Side-chain swaps in an antibody Fv against a phage associated protein

The target is a phage associated protein from Pseudomonadota: MQVLLGEDFKRALKNYPKEDRRKIAEFIAHVQQNGLSGLPGRNKSSDNVPADDPQWLEKVRFAQRHNLWHYHIGIPKYNGGRYGDLTSAYILHYTLCDGFIKIIGFDRHPPFILPDIPK

The starting Fv, with its heavy (HC) and light (LC) chains each numbered sequentially: VH: QITLKESGPTLVKPTQTLTLTCTFSGFSADDFDVTVSWIRQPPGKALEWLASINFLDGNSNNPSLKSRLTVTKDTSKNQVVLTMTNMDPVDTATYYCARVRNTEERLGTFYVWGQGTLVTVSS VL: DIQMTQSPSSLSTSVGDRVTITCRASQGISNHLAWYQQKPGKAPKLLIYAASKLQSGVASRFSGSGSGTDFTFTISSLQPEDVATYFCQQTYTTDTTFGQGTKLEIK

The predicted pose of the binder on its target:
Amino acid sequence: MQVLLGEDFKRALKNYPKEDRRKIAEFIAHVQQNGLSGLPGRNKSSDNVPADDPQWLEKVRFAQRHNLWHYHIGIPKYNGGRYGDLTSAYILHYTLCDGFIKIIGFDRHPPFILPDIPK
Amino acid sequence: QITLKESGPTLVKPTQTLTLTCTFSGFSADDFDVTVSWIRQPPGKALEWLASINFLDGNSNNPSLKSRLTVTKDTSKNQVVLTMTNMDPVDTATYYCARVRNTEERLGTFYVWGQGTLVTVSS
Amino acid sequence: DIQMTQSPSSLSTSVGDRVTITCRASQGISNHLAWYQQKPGKAPKLLIYAASKLQSGVASRFSGSGSGTDFTFTISSLQPEDVATYFCQQTYTTDTTFGQGTKLEIK
């Protein structure tokens, strides 16, 4: 599966710690080789907004319009769960497209904050 | 403005290891969007993708050749190096390096190519 | 991997004629298909991306159409400088593959 980097994410990646960049590279290589199958971390549509979020409807519509997903990247480490559903403090935001993903953000999770979509 | 050029031996013997160098200008190997690919073309035959290397040392290799291929990057020299082991006469081809286009609409396309170098594998 | 079957393998036609080349993928590739022109002794040149979109600086007589598995490349009015071999490429997977090419000649 092809992997693209959003321009803002690409610029920000230069300033991330070397260890974080290495884990992001491992994710990219995995997706390029295997697609989204066999990932250790939790990988979910970002339309799964917490029910008590005051902007629930807006966030669901935004996530669905952009086919927005998030992946638990194991940064700083995996905090537990089962293989295929491991969680971590940091996630990658990406858009899922036909034949490719576009990585657009890297954030803490929680809180549940959706990234801007670069044009 | 962006250029790539292949260099290395033009004649190798069967079983030898081929080493080809792609030297480029107009971009840095440290740029996050740098992906360089190796493609070959046997005389009168189709293009065949061999391998790609990204700015994160990630190799994507043609599965049929994966055990024979190594791609490395030397950022200080603006070079990408292909190593291919156990050469055979069927590996006789023109070898190209090319830069990948990394946009949604131009996904996976090769928009800048080197001139190519013919490698002949013969006893 | 995804096999690309291109036809015809060669074509001889006259200046001003319409040229049509087809490419078929062994599975659905959406619109992730490119067309290249290659002149003898030269590297390929990208003409068409995303099945139908013209690369910057490419003449408007070149066009592409199709999606899924069946794709068509067209030269609306053949010019002498269009003598070349033409290849399709699927870019749907990281393991990208090419058609065998169509050698285009002028009668």

Nothing here is measured in a lab; every structure and every effect on binding is a computed prediction.

Step 1. Q: HC L107, in CDR-H3, rests against target Q2, L4 and F100. Does HC L107->G impair predicted binding? A: Yes, severely. The Fv can no longer be placed reliably on the target. Glycine has no side chain, so it probably leaves the hydrophobic patch at target L4 and F100 partly uncovered. The starting sequence remains the working design.

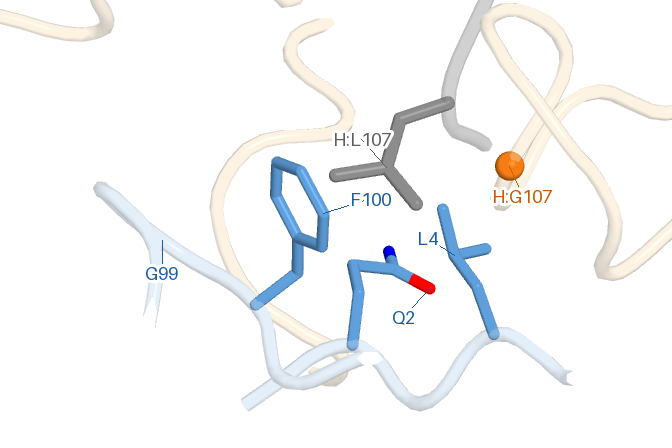
HC L107->G, with the old side chain in gray, the new residue in orange and target Q2, L4, G99 and F100 in blue. Only one of the repeated predictions is pictured each time, with dashes for its possible hydrogen bonds; a bond that most other predictions lack is treated as absent in the text.

Step 2. Q: HC D33 in CDR-H1 forms a salt bridge with target K10, and HC T103 in CDR-H3 grazes target L4. Can you tell me whether HC D33->E + HC T103->Q improves predicted affinity? A: No, it is about steady, and the pair is not kept. HC Q103 still grazes target L4, but HC E33 has no lasting contact. HC E104 also slips off target F100, and LC H32 loses its hydrogen bond to the backbone of target D98. These losses leave the level result unexplained.

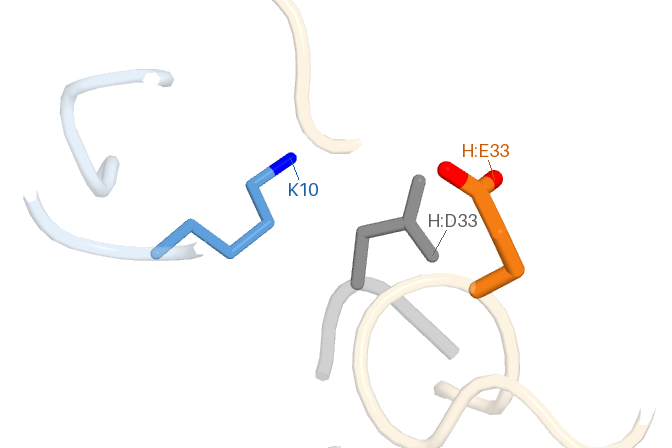
HC D33->E beside target K10.

Step 3. Q: HC G108, in CDR-H3, just brushes target Q2. After HC G108->I, does modelled binding go down? A: Yes, a long way, and the bound arrangement becomes uncertain. There may be no room for a branched side chain, or the loop may need a backbone shape that only glycine adopts easily.

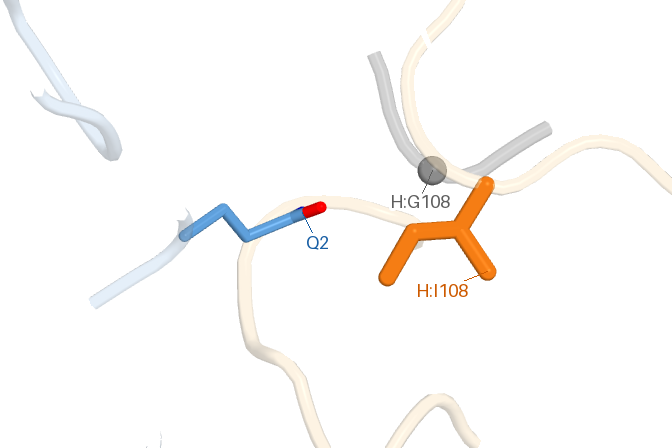
HC G108->I beside target Q2.

Step 4. Q: LC H32, in CDR-L1, lies against target F100 and hydrogen-bonds to the backbone of target D98. Is LC H32->F predicted to impair binding? A: Yes. Phenylalanine keeps the contact with target F100, but its ring cannot make the hydrogen bond. That bond also disappears in step 2 at no net cost, so histidine's smaller size or polarity may matter as well.

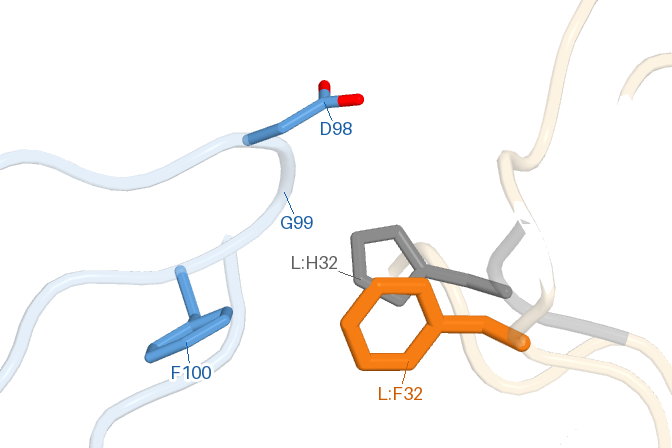
HC-paired light chain swap LC H32->F with target D98, G99 and F100.

Step 5. Q: HC E104, in CDR-H3, touches target L4 and F100 and forms a salt bridge with target K102. Would you say HC E104->V improves predicted affinity? A: No, it drops sharply, and no dependable complex emerges. Valine is hydrophobic, but it probably lacks the reach to cover that patch, and it has no charge to offer the lysine.

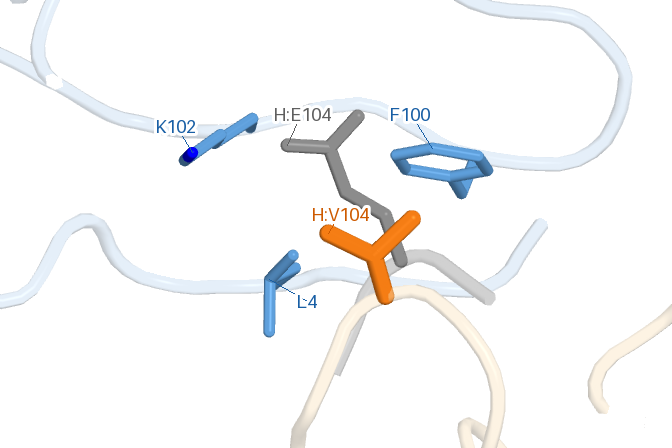
HC E104->V with target L4, F100 and K102.

Step 6. Q: LC Y92, in CDR-L3, sits against target D98 and G99 and hydrogen-bonds to the aspartate. After LC Y92->V, does computed binding fall? A: Yes, it falls. Valine touches only target G99. The likely cost is the loss of both the packing and the hydrogen bond at target D98.

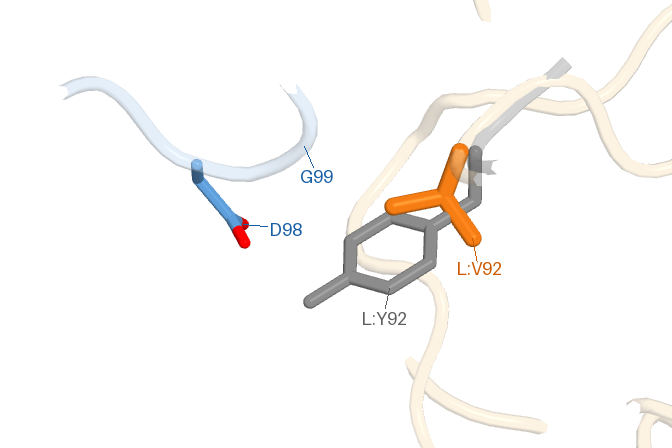
LC Y92->V with target D98 and G99.

Step 7. Q: Return to HC D33, the salt-bridge partner of target K10. Does HC D33->Q impair predicted binding? A: Yes, it does, and the placement of the Fv is now in doubt. Glutamate, nearly the same size as glutamine, is tolerated within the pair in step 2, which suggests that negative charge near the lysine is what counts.

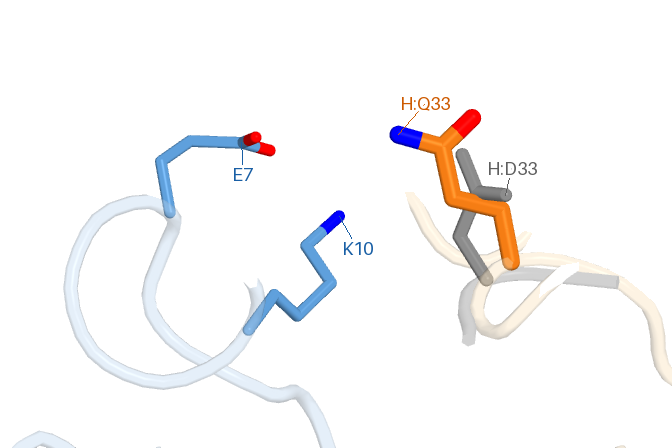
HC D33->Q with target E7 and K10.

Step 8. Q: HC T103 makes only glancing contact with target L4. Who can tell me whether HC T103->G improves modelled affinity? A: No, it drops. The glancing contact persists, so the contacts do not explain this. Perhaps another glycine makes CDR-H3 too flexible.

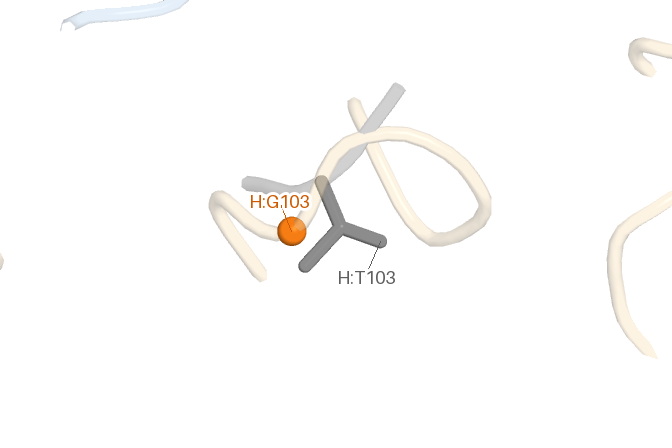
HC T103->G, with no target residue near enough to be drawn.

Step 9. Q: Consider HC L107 again, nestled against target Q2, L4 and F100. After HC L107->F, does predicted binding go down? A: Yes, steeply, leaving no trustworthy picture of the complex. The rigid ring is probably too bulky or the wrong shape. With step 1, this points to a space that fits leucine closely.

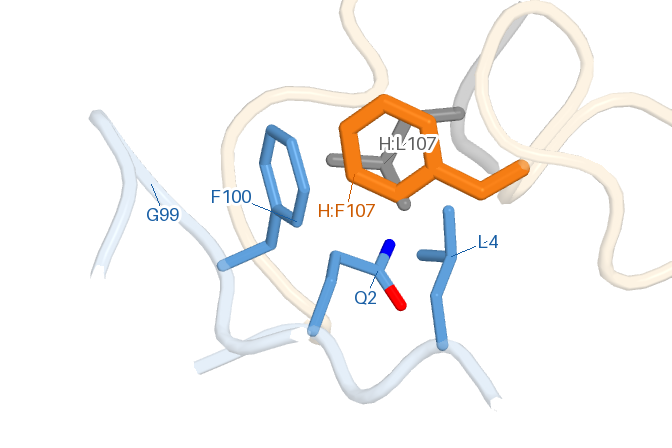
HC L107->F with target Q2, L4, G99 and F100.

Step 10. Q: HC F32 in CDR-H1 leans on target K10 and K14, while HC E104 meets target L4, F100 and K102. Does HC F32->V + HC E104->W impair computed binding? A: Yes, badly, and the Fv finds no settled position. The two swaps cannot be separated, although losing the glutamate's salt bridge is a plausible cause given step 5.

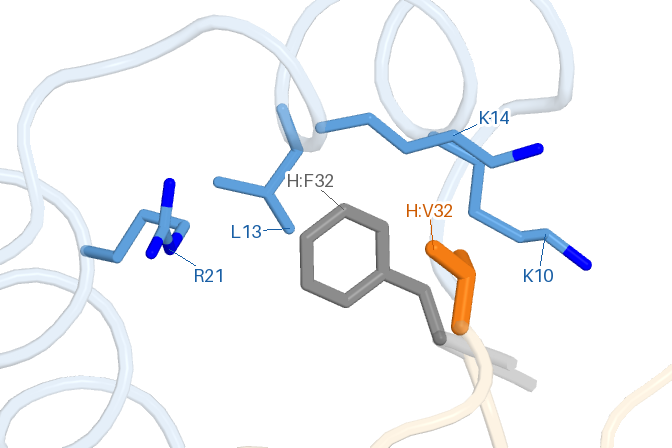
HC F32->V with target K10, L13, K14 and R21.

Step 11. Q: Stay with HC F32, whose ring lies along K10 and K14 on a target helix. Can you say whether HC F32->D improves predicted affinity? A: Yes, it improves. Aspartate still touches both lysines and adds a salt bridge with target K14. An acid apparently suits this positively charged surface better than an aromatic ring does. The swap joins the working design.

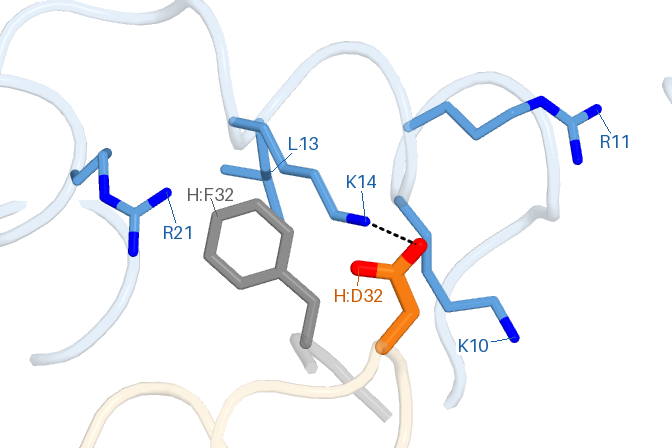
HC F32->D with target K10, R11, L13, K14 and R21.

Step 12. Q: HC F55 in CDR-H2 presses on target L5 and L13, and HC G108 skims target Q2. After HC F55->Y + HC G108->E, does modelled binding go down? A: Yes, far down, and the new contacts cannot be read with confidence. A hydroxyl may be unwelcome between two leucines, but step 3 suggests that replacing the glycine could be enough.

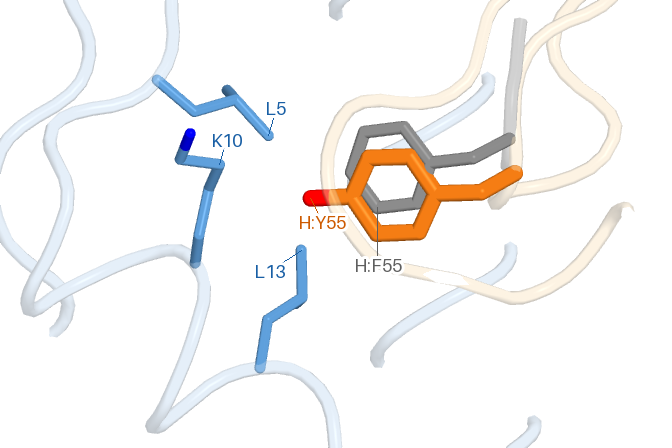
HC F55->Y with target L5, K10 and L13.

Step 13. Q: LC Y92 covers target D98 and G99, with a hydrogen bond to the former. Does LC Y92->W impair predicted binding? A: Yes, it is impaired. Tryptophan covers both residues but loses the bond. LC S30 gains one to target D98, yet HC L107 parts from target L4 and LC H32 from target F100. The larger ring seems to disturb the packing nearby.

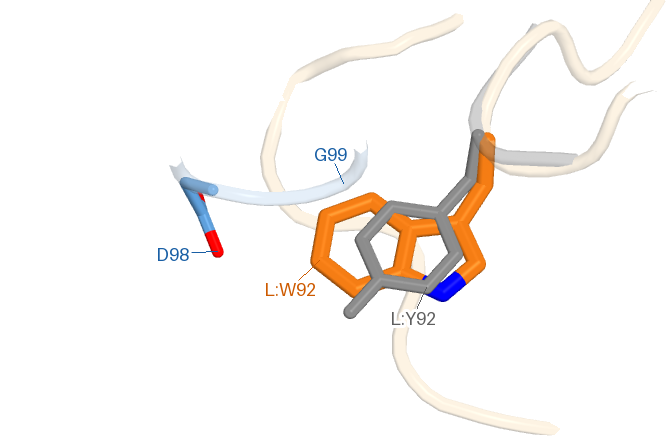
LC Y92->W with target D98 and G99.

Step 14. Q: HC G58, in CDR-H2, has no consistent contact with the target. Would you expect HC G58->A to improve computed affinity? A: Yes, it improves. Alanine meets A25 and I28 on a target helix, while HC L56 gives up its contact with target A25. The added methyl probably fills a small hydrophobic gap. The working design takes this swap too.

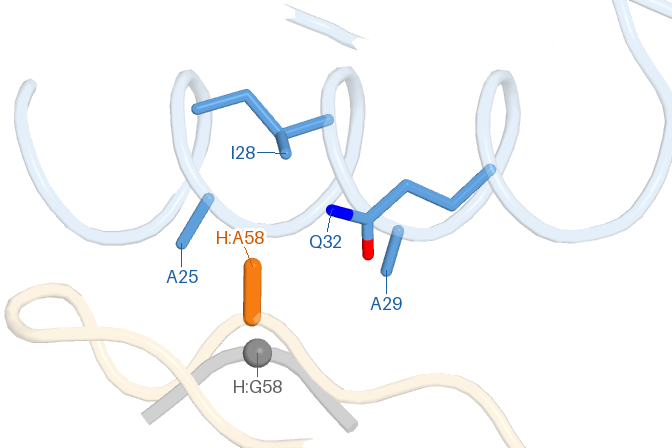
HC G58->A with target A25, I28, A29 and Q32.

Step 15. Q: HC G108 only just reaches target Q2. After HC G108->M, does predicted binding fall? A: Yes, greatly. Methionine does settle against target Q2, so the contacts alone do not account for the fall. As in step 3, the loop likely depends on glycine's small size or backbone freedom.

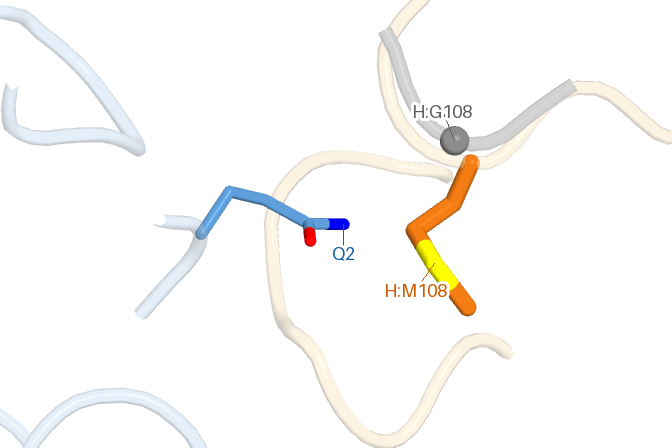
HC G108->M beside target Q2.

Step 16. Q: In CDR-L3, the backbone of LC T91 hydrogen-bonds to target Q2, and LC D95 has no regular partner on the target. Does LC T91->H + LC D95->N impair predicted binding? A: No, it improves it. LC H91 keeps the backbone bond, LC N95 likewise finds no partner, and LC H32 loses its bond to target D98. The contacts do not explain the gain, and neither swap can be credited alone. Both enter the working design.

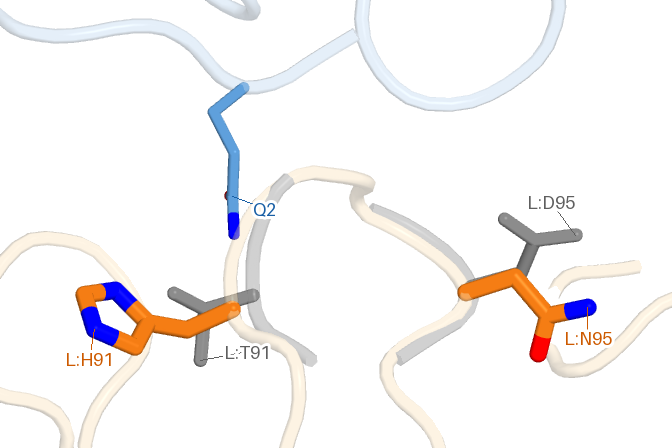
LC T91->H + LC D95->N with target Q2.

Step 17. Q: HC L56 in CDR-H2 now touches target L13 and R21, and HC L107 touches target Q2, V3, L4 and F100. Can you tell me whether HC L56->T + HC L107->D improves modelled affinity? A: No, it drops heavily, with no reliable binding arrangement. Placing a charge against target L4 and F100 is the likeliest cause, though the threonine may contribute.

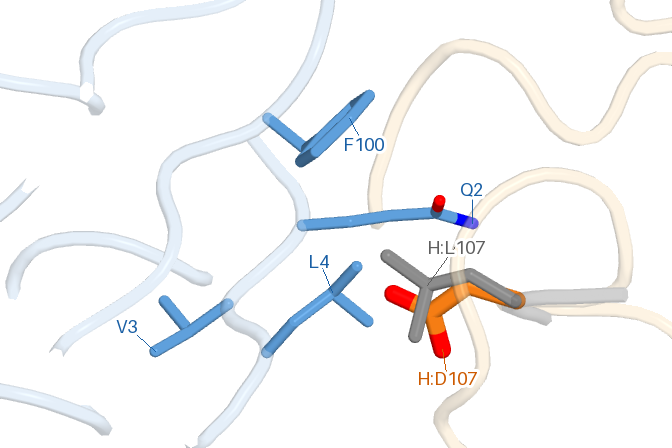
HC L107->D with target Q2, V3, L4 and F100.

The best design of the series carries HC F32->D + HC G58->A + LC T91->H + LC D95->N. Its interface is modelled with confidence, and its predicted binding is far better than that of the start.

Its sequence: VH: QITLKESGPTLVKPTQTLTLTCTFSGFSADDDDVTVSWIRQPPGKALEWLASINFLDANSNNPSLKSRLTVTKDTSKNQVVLTMTNMDPVDTATYYCARVRNTEERLGTFYVWGQGTLVTVSS VL: DIQMTQSPSSLSTSVGDRVTITCRASQGISNHLAWYQQKPGKAPKLLIYAASKLQSGVASRFSGSGSGTDFTFTISSLQPEDVATYFCQQHYTTNTTFGQGTKLEIK

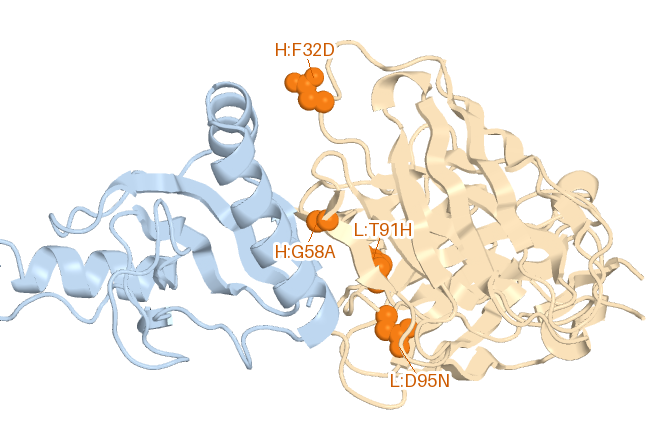
The whole final complex, with the target pale blue, the binder pale orange and the side chains that differ from the start as orange spheres.

What, then, does this target want from a binder? Over the strand residues L4 and F100 of the target, the predictions favor a closely fitting leucine at HC 107 and a glutamate at HC 104 that also pairs with target K102. They favor keeping glycine at HC 108, although it hardly meets the target.

Along the target's helices, they favor acids at HC 32 and HC 33, facing target K14 and K10, and a small hydrophobic alanine at HC 58 against target A25, I28 and A29. HC F55 covers target L5 and L13, and HC L56 meets target L13 and R21, though neither is varied alone.

On the light chain, they favor histidine at LC 32 beside target F100, and tyrosine at LC 92 for both packing and a hydrogen bond at target D98. LC H91 and LC N95 are favored as a pair. Hydrogen bonds involving backbone atoms complete the modelled interface, joining LC H91 and LC T93 to target Q2, LC T94 to target M1 and Q32, and HC N61 to target Q33.

The predictions argue most strongly against bulk at HC 108, against removing, enlarging or charging the side chain at HC 107, and against trading the acid at HC 104 for a hydrophobic residue. Neutralizing HC 33, putting glycine at HC 103 or phenylalanine at LC 32, and using valine or tryptophan at LC 92 each carry a smaller but clear predicted cost.